# Substitutions in an antibody Fv against an HPt domain-containing protein

The target was an HPt domain-containing protein from Bacteroidota.

Target sequence: MSLIDLTFLQGFTKGDNAKMKKYISMFLDIAPKSITDMEAMNQEKRYDELKVVAHSLKPQVSYMGIKHLETNIKEIELFAGSKTNTEQLAEKIAYFKTECTKACEELSSAASKL

Starting Fv, numbered sequentially along each chain: VH: EVQLVESGGGLVQPGKSLKLSCEASGFTFSSYNMHWVRQAPGRGLESVAYIYALSSQTKYADAVKGRFTVSRDNAKNLLFLQMNILKSEDTAMYYCARRFNAFDYWGQGTMVTVSS VL: DIQMTQSPSSLPASLGDRVTINCQASQDIDFFLNWYQQKPGKAPKLLIYYADNLADGVPSRFSGSGSGRDSSFTISSLESEDIGSYYCQQNFGIPATFGPGTKLEIK

Co-folded model of the target and the binder:
């Protein structure tokens, strides 16, 4: 079904469609670069930087209502920060990339209808 | 270094078509939303078409809807603008622009002149 | 679409002057306003993003301020290389829209 839930964002912006569109637009700008950064940082074993990127993505994923990515991004942050289970990071980042890309399609469509 | 190089401009007659290209280098092209921005001679700037990095959606200025189509080939680092049914008011310098927070890098432009 | 206006449209000034360009949006755009410089025959160059942040490599004599509907751009001490046109641009709404420009000329 839907990969996104804008109910939280609607409450946060008090139903202001212009603000909702802007927050969605900001996520659409940031997400693709963040994904590329996470991939490169993991490949280069730059785990402290990967933790920082994953940390910044947590609230953004939550605000866009992409519920199935909340645990995924938390695990990326945790594994990068603790430097444990790092062999799982490539798969978790690939999952984030795939699902975030699908969510961004829904987000851009929803924003165009506001 | 970030570079954007437009090509494909020229002199065309009204009603004809033209396809612009923009070759990107020095950055991960597939990670950025991209825009076409035009400037008529002696006039201001107008964003006419843009394409998202993570969505199939495209957006157009009202003046070009139905006539222009923006597309990208991420494997080749190319952005395109197909311009159909050209009008004299489409005469402008056409810039390829990258968006992150703002239009942070621009090409040098390619000139399109639509004249009988 | 969000309409942008600028004043003045043309600004003759002397070297060393403090110059200010104003920009107004047709609705509240918060701080999501950018400034560009365009020299004759060249592509625009980003100077200021999100009202008051200098882009990389931009001299500190350039600054911006404002929020809501009103923003301003200032050059603290005009230099000869600052000749050109200056454009504000909002990216709060879609489509992004530009002001009509201000042509800065050295007397």
């Amino acid at each position: 079904m839907s990969l996104i839930d804008l109910t939280f964002l609607q409450g946060f912006t008090k139903g202001d469609n212009a603000k909702m569109k802007k927050y969605i637009s900001m996520f659409l700008d940031i997400a693709p670069k963040s994904i590329t950064d996470m991939e490169a940082m993991n490949q280069e074993k730059r785990y402290d930087e990967l933790k920082v990127v994953a940390h910044s993505l947590k609230p953004q994923v939550s605000y866009m209502g992409i519920k199935h990515l909340e645990t995924n991004i938390k695990e990326i942050e945790l594994f990068a920060g603790s430097k444990t289970n790092t062999e799982q990071l490539a798969e978790k980042i690939a999952y984030f990339k795939t699902e975030c890309t699908k969510a961004c399609e829904e987000l851009s469509s929803a924003a165009s209808k506001l | 270094e970030v570079q954007l190089v437009e090509s494909g401009g020229g002199l065309v007659q009204p009603g004809k078509s033209l396809k612009l290209s923009c070759e990107a280098s020095g950055f991960t092209f597939s990670s950025y939303n991209m825009h076409w921005v035009r400037q008529a001679p002696g006039r201001g700037l107008e964003s006419v078409a843009y394409i998202y990095a993570l969505s199939s959606q495209t957006k157009y200025a009202d003046a070009v809807k139905g006539r222009f189509t923006v597309s990208r080939d991420n494997a080749k680092n190319l952005l395109f603008l197909q311009m159909n049914i050209l009008k004299s008011e489409d005469t402008a310098m056409y810039y390829c622009a990258r968006r992150f927070n703002a239009f942070d890098y621009w090409g040098q432009g390619t000139m399109v002149t639509v004249s009988s | 679409d969000i309409q942008m206006t600028q004043s003045p449209s043309s600004l003759p000034a002397s070297l060393g002057d403090r110059v200010t360009i104003n920009c107004q949006a047709s609705q509240d755009i918060d701080f999501f306003l950018n400034w560009y410089q365009q020299k004759p025959g060249k592509a625009p160059k980003l100077l200021i993003y999100y009202a008051d942040n200098l882009a990389d490599g931009v001299p500190s004599r350039f600054s911006g301020s404002g929020s809501g509907r009103d923003s301003s751009f200032t050059i603290s001490s005009l230099e000869s290389e600052d000749i050109g046109s200056y454009y504000c641009q909002q990216n709060f709404g879609i489509p992004a829209t530009f002001g009509p420009g201000t042509k800065l000329e050295i007397k």

All structures and binding effects here, however believable, were computed rather than measured.

## Heavy-chain CDR1 and CDR2 and the light-chain loops

Round 1 combined heavy-chain S31L and S55N. Ser31 had rested against target Pro32 and hydrogen-bonded to Thr36, while Ser55 had bonded to target Glu105 and Ser108. The pair scored far below the starting design, which remained the template, the best design so far. No reliable binding geometry emerged, perhaps because one or both sites lacked room for a larger residue.

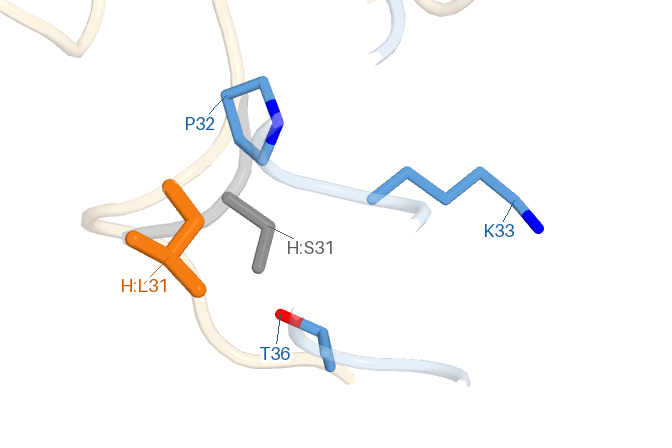
Heavy-chain S31L near target Pro32, Lys33 and Thr36, with the old side chain gray, the new one orange and target residues blue. Here and below, any dashes link polar atoms that lie close in one sampled model; only those that persist from model to model count as bonds in the text.

Round 2 tried light-chain F32Q, replacing a ring that lay against target Lys22 and Met26. The predicted loss was large, and the Fv could not be placed with confidence. Polar glutamine was probably a poor cover for methionine and the hydrocarbon stretch of lysine.

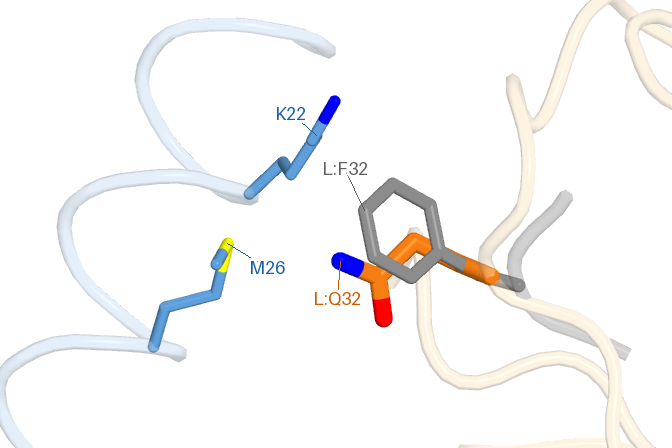
Light-chain F32Q beside target Lys22 and Met26.

Round 3 paired heavy-chain S31T, next to target Pro32 and Thr36, with L54A. Leu54 had nestled among target Ala31, Pro32, Thr101 and Cys104. The modelled interaction became much weaker and its geometry uncertain. Alanine may have left that largely nonpolar patch unfilled, though the threonine could also have contributed.

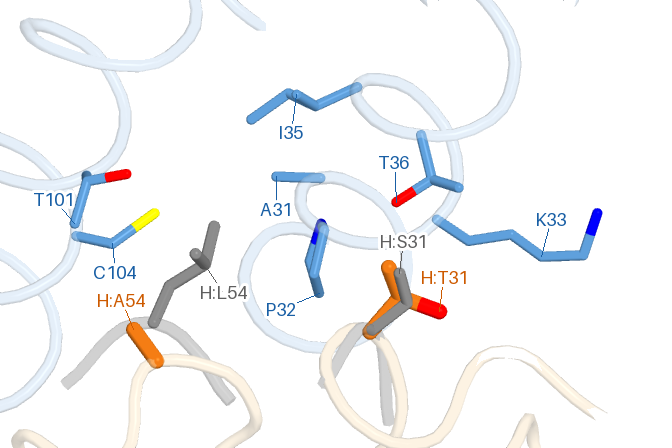
Heavy-chain L54A and S31T, overlaid on the template's pose, near target Ala31, Pro32, Thr36, Thr101 and Cys104.

In round 4, heavy-chain Y52F altered a ring touching target Leu28 and Ser108, and light-chain F92Q removed one touching target Ala18, Lys19 and Lys22. The variant scored far below the template and gave no dependable contacts. Losing the light-chain ring was the bigger chemical change and so the likelier cause.

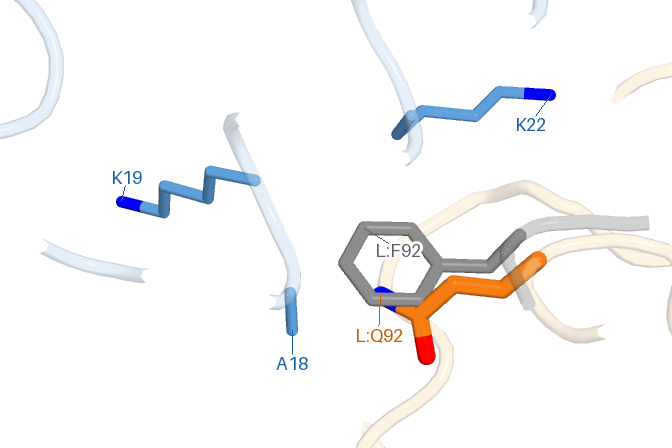
Light-chain F92Q, overlaid on the template's pose, near target Ala18, Lys19 and Lys22.

Round 5 introduced heavy-chain S55G and S56H. Both serines had hydrogen-bonded to target Glu105, and Ser55 also to target Ser108. A large predicted loss followed, with no trustworthy structure. Removing both hydroxyls plausibly undid the loop's hold on the glutamate.

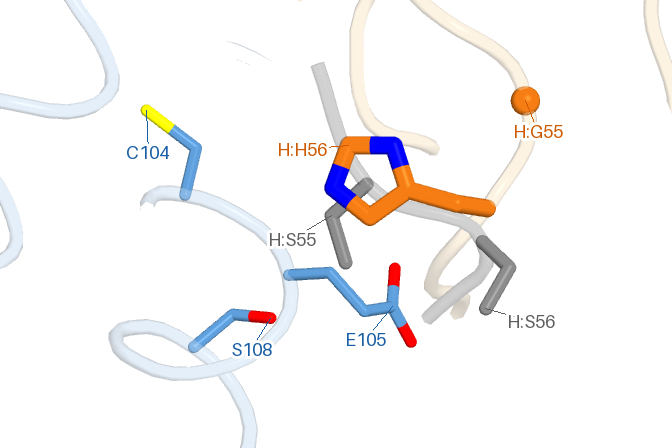
Heavy-chain S55G and S56H, overlaid on the template's pose, near target Cys104, Glu105 and Ser108.

Round 6 made light-chain N91K, at a residue whose backbone had hydrogen-bonded to target Lys22. The modelled interaction weakened sharply, leaving the binding mode unresolved. Repulsion between the two lysines was a likely reason.

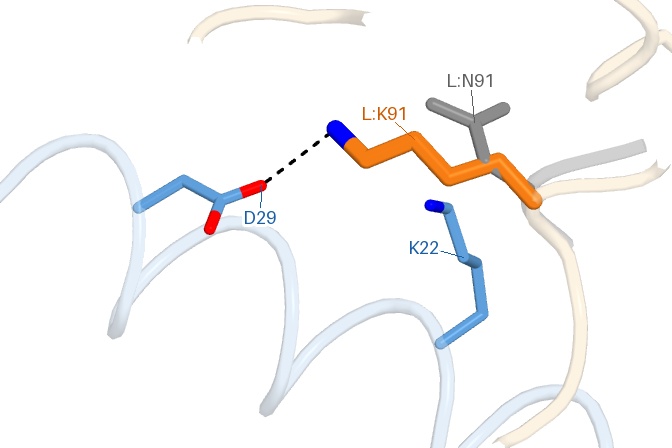
Light-chain N91K with target Lys22 and Asp29.

In round 7, light-chain F32W enlarged the ring lying on target Lys22 and Met26. It scored above the template and was carried forward. Tryptophan touched the same residues, presumably covering them more fully. Together with the glutamine result, this suggested a preference for a broad aromatic face.

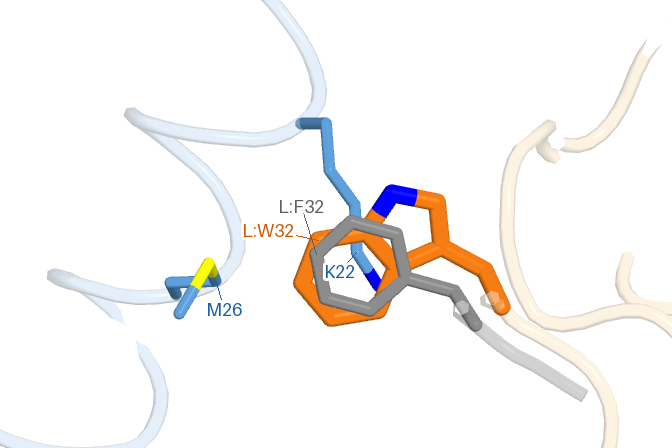
Light-chain F32W beside target Lys22 and Met26.

## Heavy-chain CDR1

Round 8 tested heavy-chain N33K, where asparagine had hydrogen-bonded to target Asp29. The result was a large predicted loss, without a credible complex. Although the charges were complementary, lysine may have been too long, or too close to heavy-chain Arg99, which already paired with that aspartate.

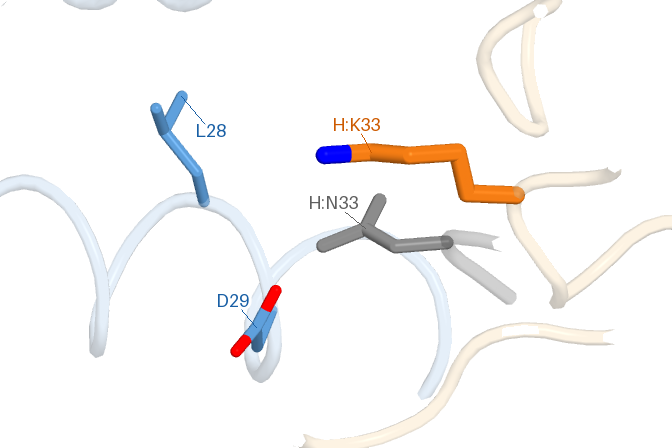
Heavy-chain N33K near target Leu28 and Asp29.

Round 9, heavy-chain S31G, removed the side chain at the contact with target Pro32 and Thr36. The modelled interaction became much stronger, and this variant became the template. Gly31 formed a backbone-to-backbone hydrogen bond with target Lys33, and heavy-chain Asn33 gained a bond to the backbone of target Leu28. Glycine's small size and flexibility probably let the loop settle against the helix, more than repaying the lost serine contacts.

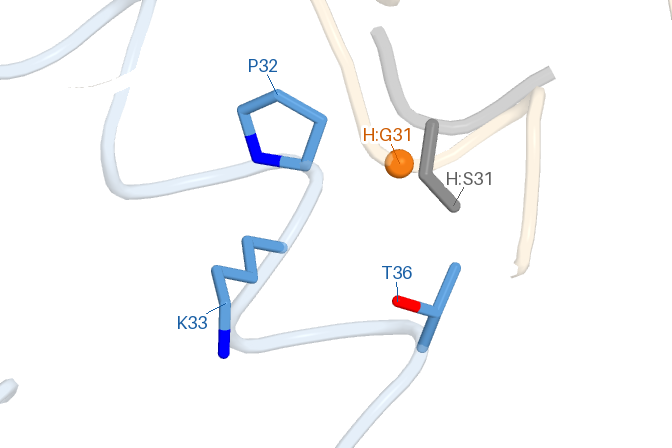
Heavy-chain S31G near target Pro32, Lys33 and Thr36.

## Heavy-chain CDR2 and the surrounding loops

Round 10 placed charges on the serines bonded to target Glu105, through heavy-chain S55E and S56K. It scored far below the template. Glu55 merely leaned on target Glu105, Lys56 found no lasting partner, and heavy-chain Gln57 exchanged its packing against target Ser108 for a hydrogen bond. Lost serine bonds and two adjacent acids probably outweighed that addition.

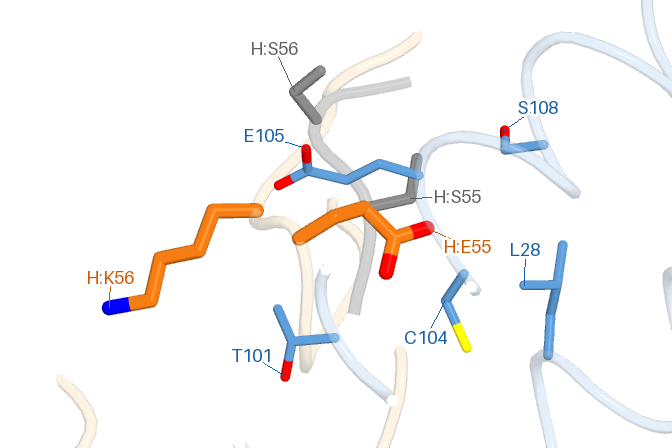
Heavy-chain S55E and S56K with target Leu28, Thr101, Cys104, Glu105 and Ser108.

Round 11 combined heavy-chain Y50R and S56R. Tyr50 had only grazed target Ser25 and Asp29, whereas Ser56 had bonded to target Glu105 through both backbone and side chain. The predicted loss was large. Neither arginine engaged the target steadily, and heavy-chain Ser55 now touched Glu105 without hydrogen-bonding to it. New contacts from heavy-chain Leu54 to target Ile35 and from heavy-chain Gln57 to target Ser108 apparently could not compensate.

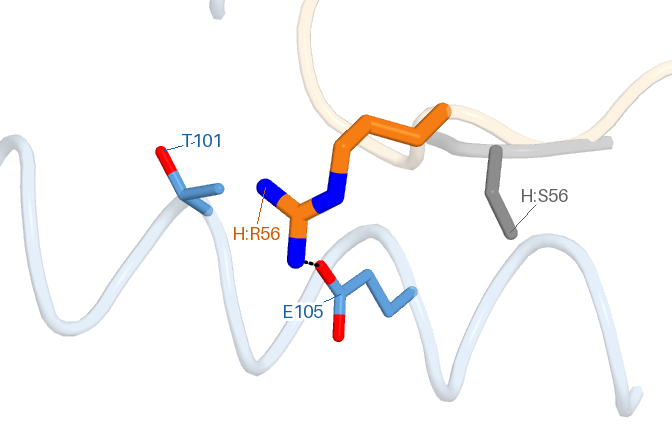
Heavy-chain S56R near target Thr101 and Glu105.

Round 12 brought heavy-chain Y32P, at a ring resting on target Lys33, and heavy-chain S55P, at the serine bridging target Glu105 and Ser108. The modelled interaction was far weaker, with no reliable placement. Either proline could have distorted its loop as well as erasing contacts.

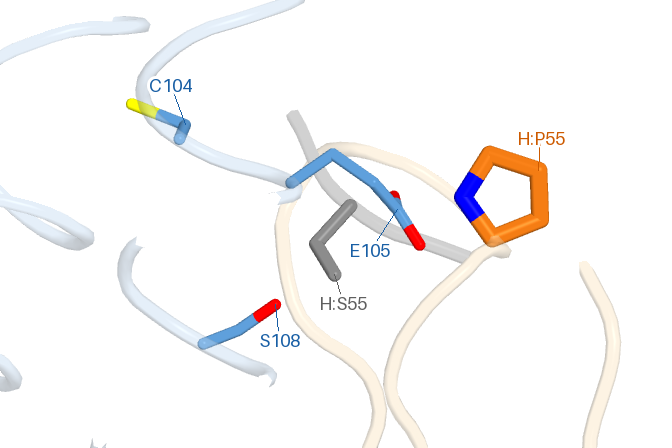
Heavy-chain S55P, overlaid on the template's pose, near target Cys104, Glu105 and Ser108.

Round 13 reversed a charge in CDR3 with heavy-chain R99E. The arginine had formed a salt bridge with target Asp29 and a hydrogen bond with Ser25, while lying near the like-charged target Lys22. The variant scored far below the template, and its contacts could not be established. Facing the aspartate with another acid probably cost more than any relief near the lysine.

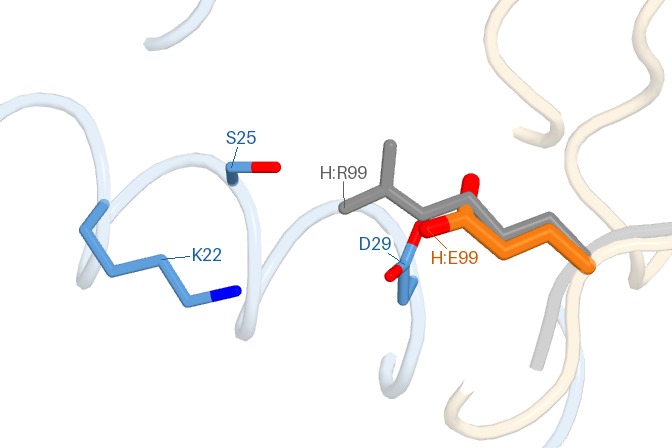
Heavy-chain R99E, overlaid on the template's pose, near target Lys22, Ser25 and Asp29.

Round 14 made heavy-chain Y52I, against target Leu28 and Ser108, and light-chain F92I, against target Ala18, Lys19 and Lys22. A large predicted loss resulted, with no convincing pose. At least one site seemed to need a flat ring, for which a branched hydrophobic side chain was no substitute.

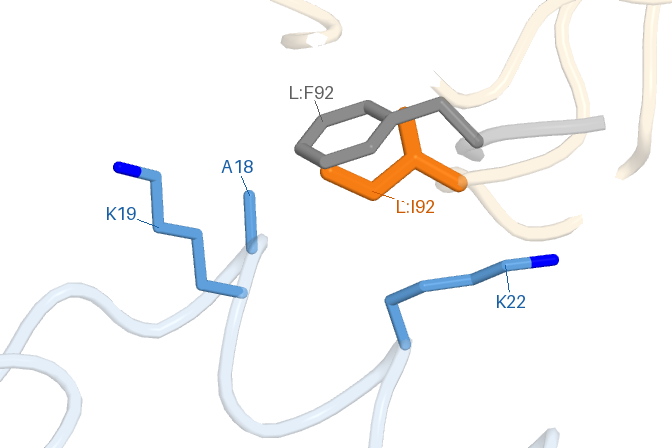
Light-chain F92I near target Ala18, Lys19 and Lys22.

Round 15 tested heavy-chain S55D alone, replacing the hydroxyl bonded to target Glu105 and Ser108. The modelled interaction grew much weaker and the pose became uncertain. The aspartate side chain normally cannot donate a hydrogen bond, and it probably repelled the glutamate too.

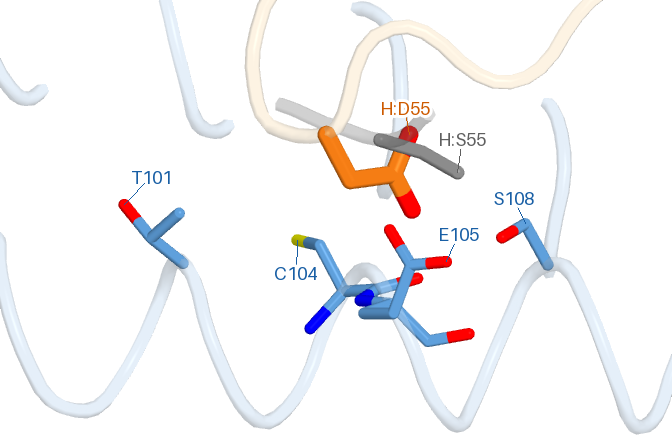
Heavy-chain S55D, overlaid on the template's pose, near target Thr101, Cys104, Glu105 and Ser108.

Round 16 isolated heavy-chain Y52F, trimming the hydroxyl from the ring on target Leu28 and Ser108. It scored below the template. Phe52 kept the leucine contact but lost the serine, to which heavy-chain Gln57 gained a hydrogen bond. The hydroxyl therefore appeared to supply useful reach.

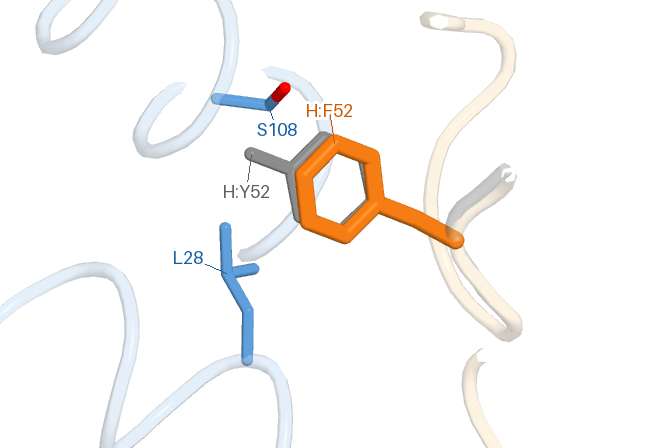
Heavy-chain Y52F beside target Leu28 and Ser108.

Round 17 joined heavy-chain K59R with light-chain N91D. Lys59 had just brushed target Ser112, and the Asn91 backbone had bonded to target Lys22. This gave a predicted gain, and both substitutions entered the template. Arg59 hydrogen-bonded to the backbone of target Ser108, while Asp91 kept its backbone bond and added a salt bridge to target Lys22. Charge pairing would fit the earlier loss with N91K, but either substitution could have supplied the gain.

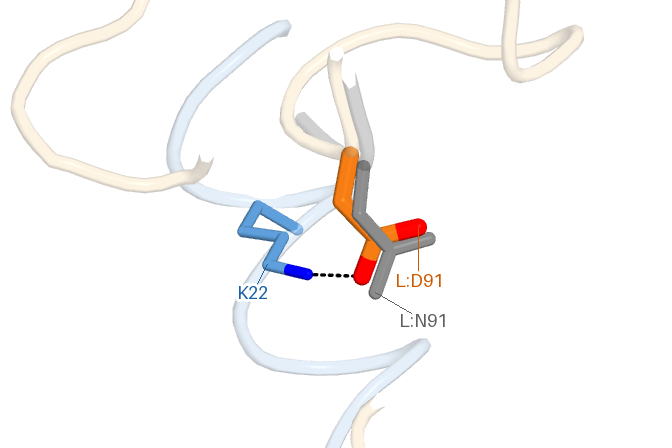
Light-chain N91D beside target Lys22.

Round 18 tried heavy-chain G31R and S56H, at residues hydrogen-bonded to target Lys33 and Glu105, respectively. The pair scored far below the template and yielded no dependable structure. Arginine may have crowded the backbone contact, and histidine may have disrupted the bonds to the glutamate.

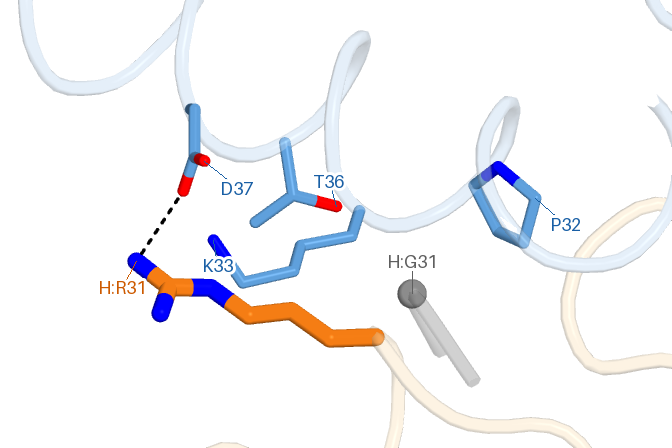
Heavy-chain G31R near target Pro32, Lys33, Thr36 and Asp37.

## The whole interface

The best design came from round 17, carrying heavy-chain S31G and K59R with light-chain F32W and N91D. It scored far above the start, and its interface was predicted with confidence.

Final Fv: VH: EVQLVESGGGLVQPGKSLKLSCEASGFTFSGYNMHWVRQAPGRGLESVAYIYALSSQTRYADAVKGRFTVSRDNAKNLLFLQMNILKSEDTAMYYCARRFNAFDYWGQGTMVTVSS VL: DIQMTQSPSSLPASLGDRVTINCQASQDIDFWLNWYQQKPGKAPKLLIYYADNLADGVPSRFSGSGSGRDSSFTISSLESEDIGSYYCQQDFGIPATFGPGTKLEIK

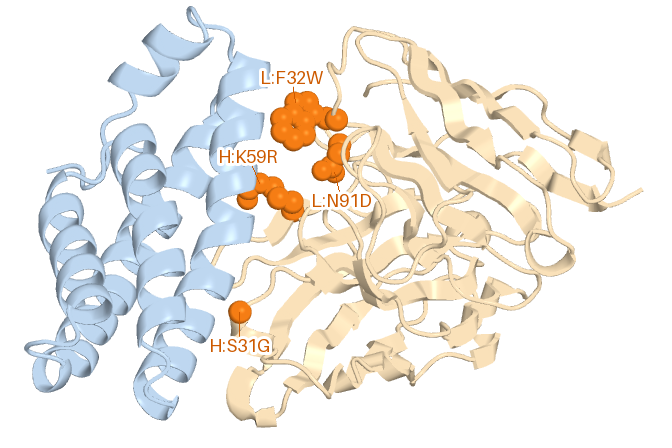
The final complex, with the target pale blue, the binder pale orange and side chains that differ from the start as orange spheres.

Along the target helix from Leu28 to Thr36, the predictions favored glycine at heavy-chain position 31, with heavy-chain Asn33 and Arg99 kept as partners for target Asp29. Near target Glu105 and Ser108, they favored the small hydroxyl side chains of heavy-chain Ser55 and Ser56, alongside Tyr52 and probably the nonpolar Leu54. Around target Lys22, they favored the light-chain aromatic Trp32 and probably Phe92. Acidic light-chain Asp91 and long, basic heavy-chain Arg59 were supported only as a pair.

The predictions argued against acids facing target Asp29 or Glu105, lysine at heavy-chain 33 or light-chain 91, and giving up the light-chain rings. Bulk at heavy-chain 31 or 56 and proline in these loops also looked unfavorable, though each was tested only in combination. An opposite charge nearby was not enough to justify replacing a short residue that already made good hydrogen bonds.